Substitutions in a nanobody against Vagococcus FliS

The target is FliS, a flagellar export chaperone from Vagococcus. The site is a mostly helical surface where hydrophobic side chains lie among glutamines and acidic residues.

Target sequence: MGYQKGVNAYKNSQILTASPKKIIDLLLEGAVKQIKLAQLALDQDNFEAVNIHLIKAQDIILELKLSVDTTVEGDIPNQLIEMYEFMFSRLVTANMEKDLELMELVIQMLEEFRETWQQL

Starting nanobody (VHH), 117 residues: QLQLVESGGGLVQAGGSMRLSCAASGFTDIFTIGWHRQAPGKQRELVAKIAAGFTRYDDSVKGRFTISRDNTKNTVYLQMNSLKVEDTAVYYCAASVYEGRKLERYWGQGTQVTVSS

Predicted structure:
């Protein structure tokens, strides 16, 4: 259910020639889209759809975390892992409590990080 | 008490260099930190920021400005080289910080940078 499921869904929707940087960017974009879909579902009181979309977002965040190269020296690998673990934890809580503010928090974090990632 | 305090601004000739500092005191949960600027008659715009160790620069300053952070001093720096008259602005330190269930933006009071030709 976890990491492998999210990877397969992503690969089915992408161009085979995408670079590793572009793959990470698409994963970040996909996570944001899933959380926004969960917010829309919650506005419609469709709690089953909220659960589906937040689980998909969590799977994407796990794939992002597992993609971090821990052999790189310095603090960056740990900072990335901590960021993704925080996002994952917030989405789990957001799903349990149906919390729009926690969903928005993770969207804002993903969008701010994606802006930095795109310039690499 | 949560504070962002800028220093290092002033008057400099075009082609010169200047280093801005921002001391971030009282913060424990900073997600991003960086610099914005507001030129006369313009809206405030991003200059440079750090998120999870990665840096981003506005295209107009890339290659001339360098953002860095001293983790031991909780201070962020902006080294500005090859300054142009169009770099004249008030420069603000800004941080995005986790607070409960929200990401909150904090701003310093700003420091004036004036580049004369």
């Amino acid at each position: 259910m976890g990491y492998q499921k999210g990877v397969n869904a992503y690969k089915n929707s992408q161009i085979l020639t995408a670079s590793p940087k572009k793959i990470i960017d698409l994963l970040l974009e996909g996570a944001v889209k899933q959380i926004k879909l969960a917010q829309l579902a919650l506005d419609q009181d469709n709690f089953e759809a909220v659960n589906i979309h937040l689980i998909k977002a969590q799977d994407i965040i796990l794939e992002l975390k597992l993609s971090v190269d821990t052999t790189v020296e310095g603090d960056i690998p740990n900072q990335l892992i901590e960021m993704y673990e925080f996002m994952f934890s917030r989405l789990v809580t957001a799903n349990m409590e149906k919390d729009l503010e926690l969903m928005e928090l993770v969207i804002q974090m993903l969008e701010e990080f994606r802006e930095t990632w795109q310039q690499l | 008490q949560l504070q962002l305090v800028e220093s290092g601004g002033g008057l400099v000739q075009a082609g010169g260099s200047m280093r801005l500092s921002c001391a971030a005191s009282g913060f424990t949960d900073i997600f991003t930190i960086g610099w914005h600027r507001q030129a006369p008659g313009k809206q405030r715009e991003l200059v440079a920021k750090i998120a999870a160790g990665f840096t981003r620069y506005d295209d107009s300053v890339k290659g001339r400005f360098t953002i860095s952070r001293d983790n031991t001093k909780n201070t962020v720096y902006l080294q500005m080289n090859s300054l142009k008259v169009e770099d004249t602005a008030v420069y603000y330190c800004a941080a995005s910080v986790y607070e409960g269930r929200k990401l909150e933006r904090y701003w310093g009071q700003g420091t004036q940078v004036t580049v004369s030709s």

All structures and changes in binding here come from computation, not measurement. Numbering is sequential along each chain, not by an antibody scheme. Each round alters the best nanobody so far, called the template. Substituted residues always belong to the binder, and the partners they touch belong to FliS.

Round 1 makes Leu103Ile in CDR3, where the leucine rests against target Leu105 and Gln108. Predicted affinity decreases, and the starting design remains the template. The variant cannot be placed reliably on FliS, so no contacts explain the cost of moving the side chain's branch point.

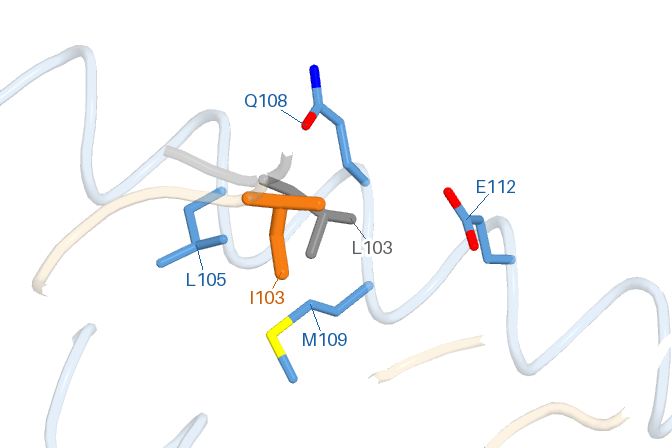
Leu103Ile overlaid on the template's pose, with the old side chain in gray, the new one in orange, and target Leu105, Gln108, Met109 and Glu112 in blue. Here and below, any dashes link polar atoms that lie close in one sampled model; only those that persist from model to model count as bonds in the text.

Round 2 tries Gly53Asn in CDR2. The glycine's backbone forms a hydrogen bond with target Gln79. The substitution is predicted to be tolerated, but it is not adopted. The binder shifts, and asparagine only grazes Ile76 and Gln79, so its amide seems to add nothing useful.

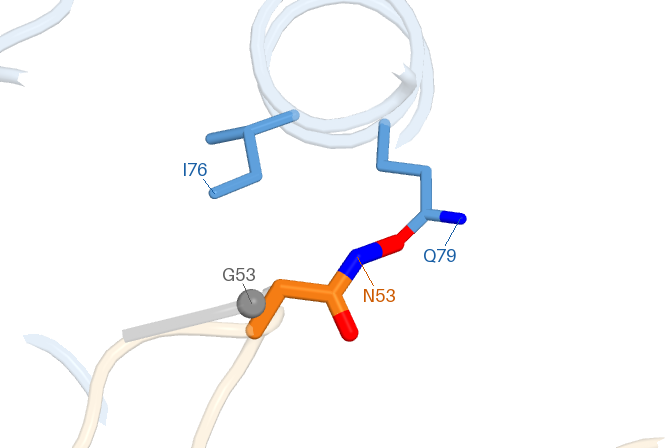
Gly53Asn beside target Ile76 and Gln79.

In round 3, Leu103Asp puts a short, charged side chain where leucine meets target Leu105 and Gln108. The modelled interaction gets much weaker, and leucine stays. No dependable pose emerges. Lost nonpolar contact may matter in this template, but that is only an inference.

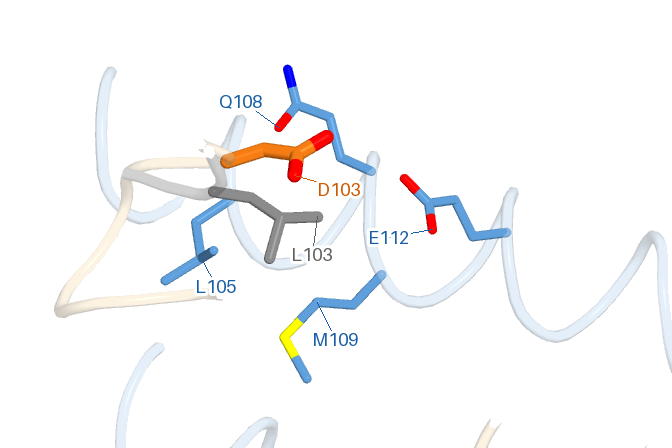
Leu103Asp overlaid on the template's pose, near target Leu105, Gln108 and Glu112.

Round 4 pairs Phe31Ile in CDR1 with Ala51Tyr in CDR2. The phenylalanine lies against target Met83, Met109 and Glu112, while the alanine scarcely reaches Phe113 and Thr116. Predicted affinity is about the same, and neither is kept. Ile31 retains only Met109, whereas Tyr51 contacts Met83, Met109, Glu112 and Phe113 and hydrogen bonds to the Met109 backbone. The new ring may make up for the one removed, as they cover much the same surface.

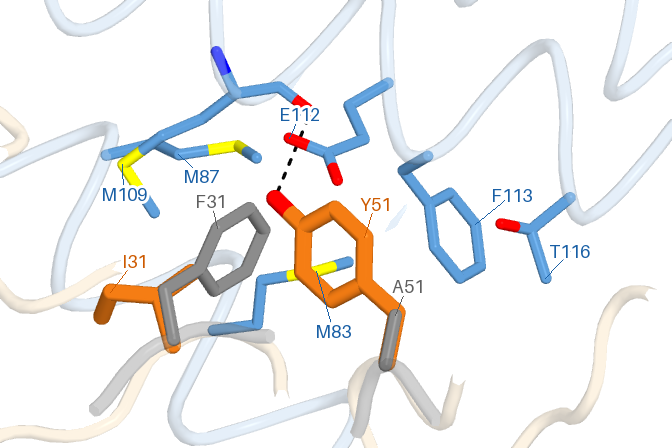
Phe31Ile and Ala51Tyr among target Met83, Met109, Glu112 and Phe113.

Round 5 makes Tyr98Leu in CDR3, replacing a ring that sits against target Phe86 and Met109. The modelled interaction gets stronger, and this variant becomes the template. Leucine keeps both partners and adds Leu105, while binder Lys102 gains a salt bridge to target Glu101. A smaller, wholly nonpolar side chain may fit this hydrophobic patch more easily.

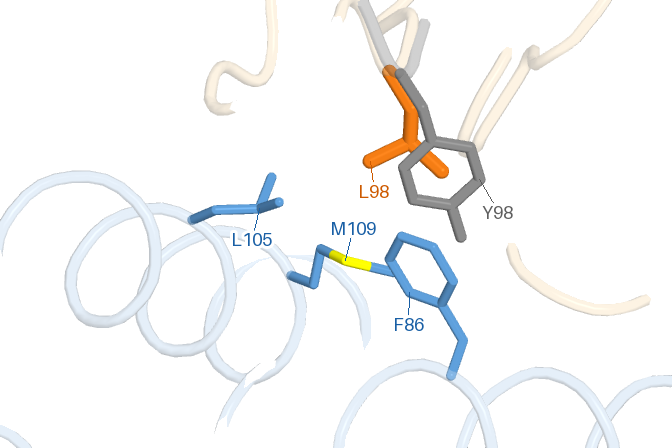
Tyr98Leu with target Phe86, Leu105 and Met109.

Round 6 combines Ser96Val and Lys102Pro in CDR3. The serine hydrogen bonds to target Glu112, and the lysine pairs with Glu101. Together they are predicted to be very damaging and are dropped. The binding pose is uncertain. Neither new side chain can make those polar contacts, and proline restricts the backbone, but the effects cannot be separated.

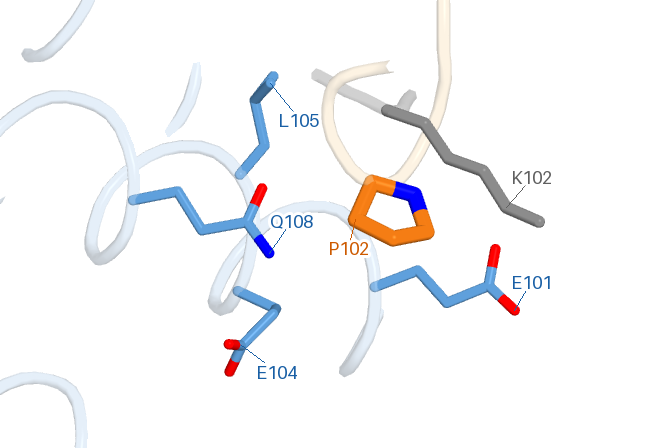
Lys102Pro near target Glu101, Glu104, Leu105 and Gln108.

Round 7 tests Leu103Tyr, again at the contact with target Leu105 and Gln108. Predicted affinity decreases sharply, so the template stands. There is no trustworthy placement to inspect, though the ring may be too large for the space leucine occupies.

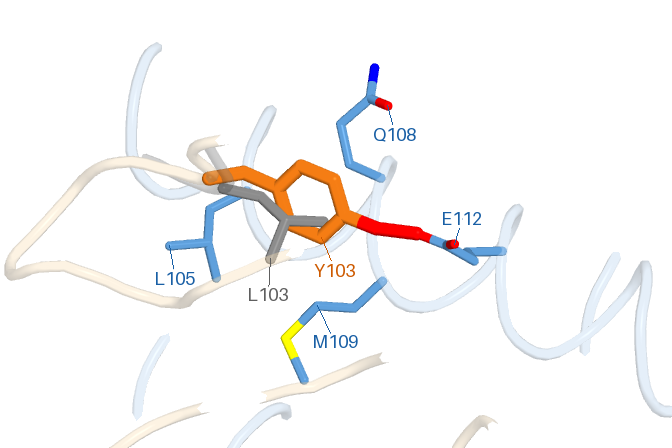
Leu103Tyr with target Leu105, Gln108, Met109 and Glu112.

Round 8 makes Ala51Ile and Phe54Leu in CDR2. The alanine only brushes target Phe113 and Thr116, and the phenylalanine sits among Ile76, Leu80, Phe113, Trp117 and Leu120. The pair is predicted to be highly advantageous, and both enter the template. Ile51 packs against Glu112, Phe113 and Thr116, while Leu54 keeps all the ring's partners except Leu80. Target Glu112 also trades a hydrogen bond from binder Ser96 for a salt bridge with binder Arg105. Isoleucine plausibly fills space that alanine leaves empty, and leucine may let the loop settle differently, but neither can be credited alone.

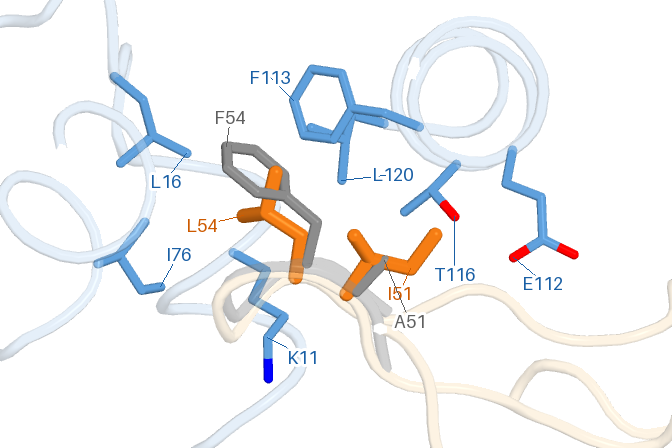
Ala51Ile and Phe54Leu, with the previous binder overlaid on the new pose, near target Ile76, Glu112, Phe113, Thr116 and Leu120.

Round 9 couples Ile51Leu with the reversion Leu98Tyr. The isoleucine touches target Glu112, Phe113 and Thr116, and Leu98 now touches Phe86 and Met109. The modelled interaction hardly changes, and the template is retained. Leu51 loses Thr116, and Tyr98 lies against Glu82 and Phe86. The contacts do not explain why restoring tyrosine has no net cost here; the other substitution or the altered template may compensate.

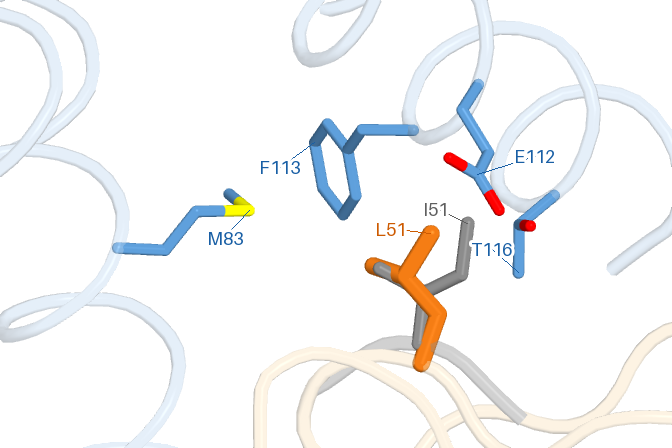
Ile51Leu beside target Met83, Glu112, Phe113 and Thr116.

Round 10 introduces Phe31Lys and Lys102His. The phenylalanine covers target Met83 and Met109, while the lysine now only skims Glu101 and Leu105. A large decrease in predicted affinity rules the pair out. Lys31 contacts Phe86 and Met109, His102 meets Glu101, and binder Arg105 loses its salt bridge. A charge on the hydrophobic patch is a likely cost, although it is not tested alone.

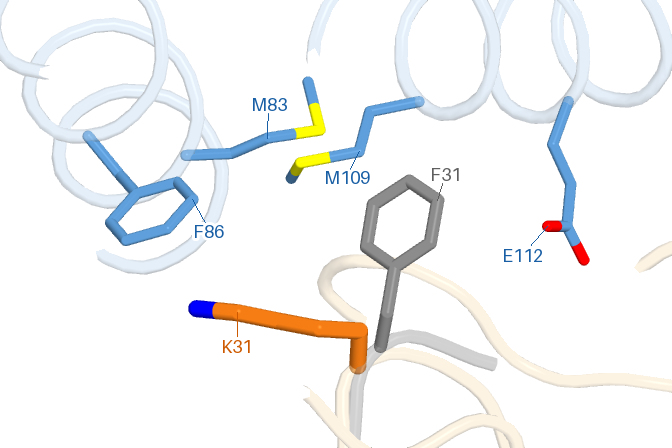
Phe31Lys with target Met83, Phe86, Met109 and Glu112.

Round 11 makes Gly53Tyr, at a glycine that in this template lightly touches target Ile76 and Gln79. The substitution is predicted to be strongly damaging, and glycine stays. Tyrosine packs against Asp75, Ile76 and Gln79, so lost contact is not the explanation. The loop may accommodate such a bulky residue only with strain.

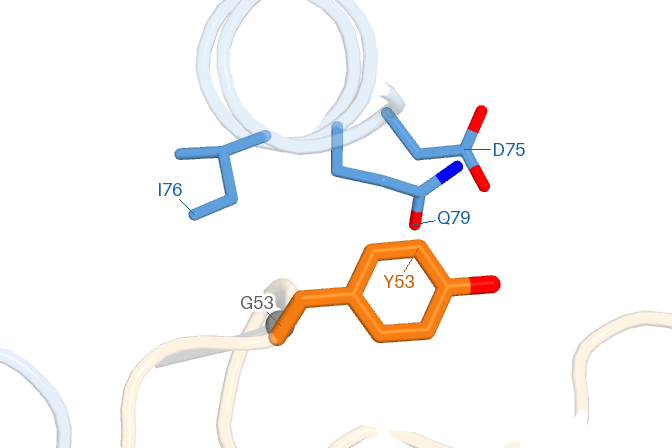
Gly53Tyr beside target Asp75, Ile76 and Gln79.

Round 12 combines Lys49Tyr and Leu54Met in CDR2. The lysine forms a salt bridge with target Glu115, and the leucine nestles among Ile76, Phe113, Trp117 and Leu120. The modelled interaction gets far weaker, so neither carries forward. Tyr49 hydrogen bonds to Thr116 and the Glu112 backbone, and Met54 gains Leu80 and Thr116 but loses Trp117. The salt bridges from binder Lys49 and Arg105 disappear, while binder Arg56 gains one to Glu115. Poorer charge pairing or a poorer fit at position 54 could be responsible.

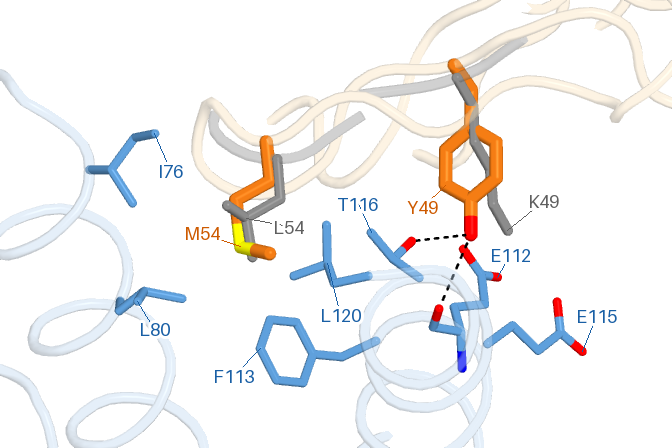
Lys49Tyr and Leu54Met with target Ile76, Leu80, Glu112, Glu115 and Thr116.

Round 13 tries Leu103Glu, where leucine now rests only on target Leu105. Predicted affinity holds roughly steady, and the template is unchanged. The glutamate sits near the like-charged Glu112, and binder Lys49 loses its salt bridge, so the contacts do not account for the tolerance. The contrast with aspartate may reflect glutamate's longer reach or the different template.

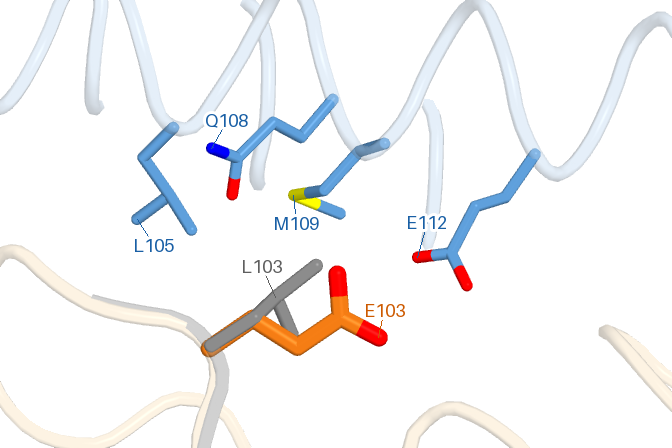
Leu103Glu near target Leu105, Gln108, Met109 and Glu112.

In round 14, Ile51Phe enlarges the side chain facing target Glu112, Phe113 and Thr116. Predicted affinity decreases greatly, and isoleucine is kept. The ring touches Met83 and Phe113, binder Leu54 loses Trp117, and binder Arg105 loses its salt bridge. It may crowd its neighbours. The tyrosine tolerated here in round 4 comes with a smaller residue at binder position 31, which could leave it more room.

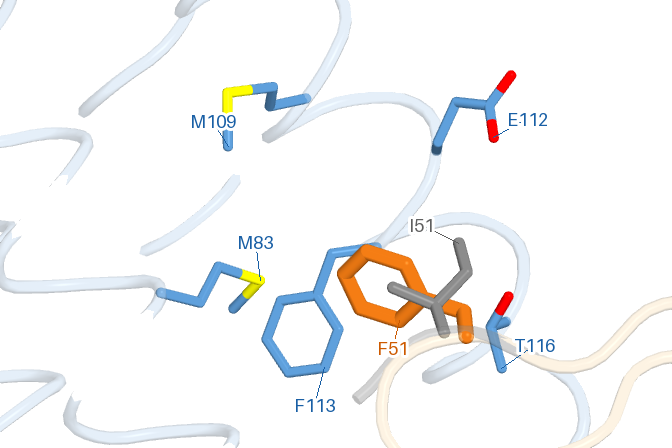
Ile51Phe among target Met83, Glu112, Phe113 and Thr116.

Round 15 makes Phe31Ala and Leu54Lys. The phenylalanine contacts target Met83 and Met109, and the leucine contacts Ile76, Phe113, Trp117 and Leu120. This pair is predicted to be severely damaging and is discarded. No reliable pose is found. Removing a ring from one hydrophobic patch and putting a charge in another could each contribute.

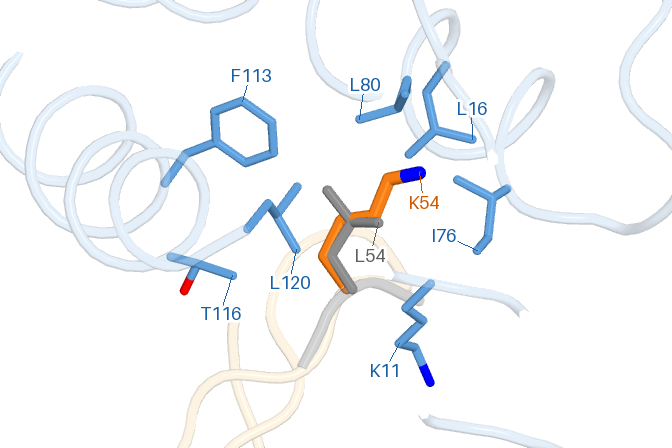
Leu54Lys overlaid on the template's pose, near target Ile76, Leu80, Phe113 and Leu120.

Round 16 tests Leu98Pro, at the contact with target Phe86 and Met109. Predicted affinity increases, and proline joins the template. It lies against Phe86 and Leu105, while target Glu112 regains contact with binder Phe31 and loses its salt bridge to binder Arg105. Proline may steady CDR3 while still offering a compact nonpolar surface.

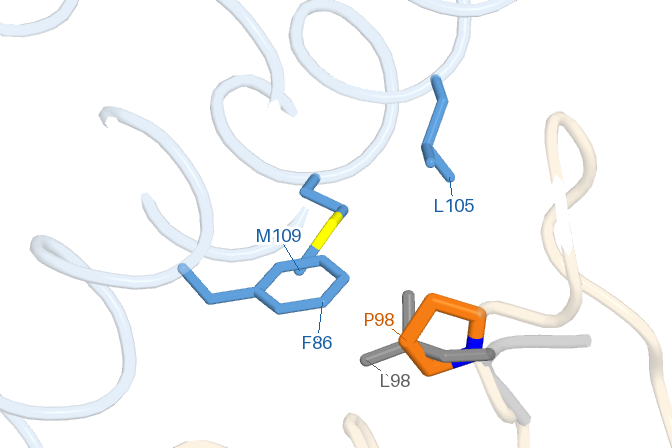
Leu98Pro with target Phe86, Leu105 and Met109.

Round 17 repeats Leu103Ile on the current template, where leucine touches target Leu105. This time it is predicted to be tolerated, though it is not carried forward. Isoleucine reaches Leu105, Gln108 and Met109, but binder Pro98 loses Leu105, which may cancel the gain. Compared with round 1, this suggests that the needs of position 103 depend on the rest of the binder.

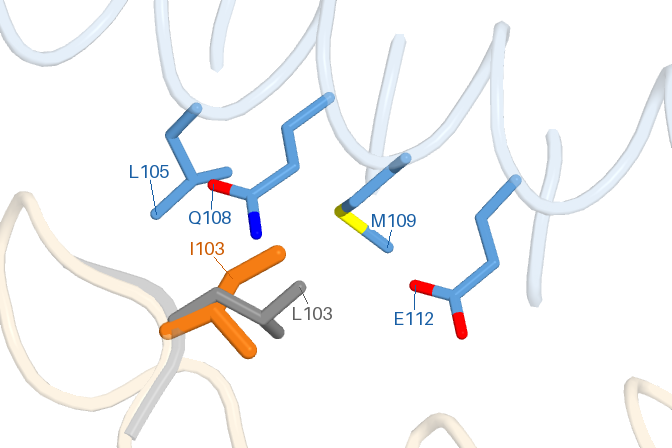
Leu103Ile beside target Leu105, Gln108, Met109 and Glu112.

The best design overall is the round 16 variant, which differs from the start by Ala51Ile, Phe54Leu and Tyr98Pro. Its modelled interaction is far stronger, and its interface is predicted with confidence.

Final sequence: QLQLVESGGGLVQAGGSMRLSCAASGFTDIFTIGWHRQAPGKQRELVAKIIAGLTRYDDSVKGRFTISRDNTKNTVYLQMNSLKVEDTAVYYCAASVPEGRKLERYWGQGTQVTVSS

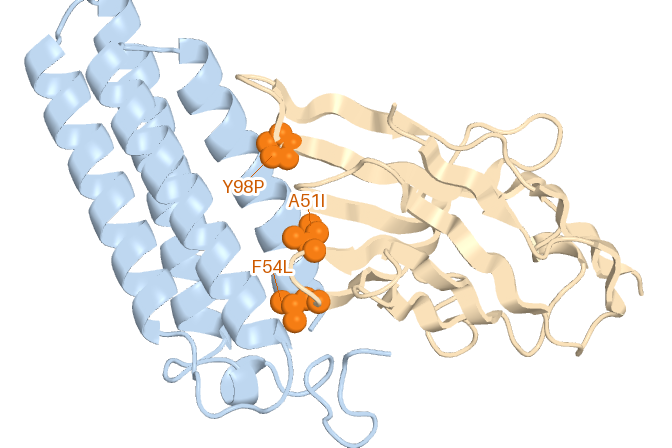
The whole final complex, with FliS in pale blue, the nanobody in pale orange, and side chains that differ from the start as orange spheres.

Against this target, the predictions favor nonpolar side chains of well-matched size. In CDR2 that means medium aliphatic residues, with Ile51 against target Glu112 and Phe113, and Leu54 among Leu16, Ile76, Phe113, Trp117 and Leu120. Between them, binder Gly53 needs no side chain to hydrogen bond to Gln79. Binder Phe31 supplies a ring for Met83 and Met109, and a compact residue at position 98, best of all proline, suits Phe86 and Leu105. Polar contacts complete the interface, from binder Arg56 to target Glu115, Tyr57 to Gln119, and Arg101 to Asp99, although no round varies them.

The predictions disfavor tyrosine at binder positions 53 and 103, aspartate at 103, and phenylalanine at 51 alongside Phe31. Leucine is the safest choice at 103. With less certainty, because the evidence comes from paired substitutions, they also favor keeping Lys49, Ser96 and Lys102, and keeping charge away from positions 31 and 54.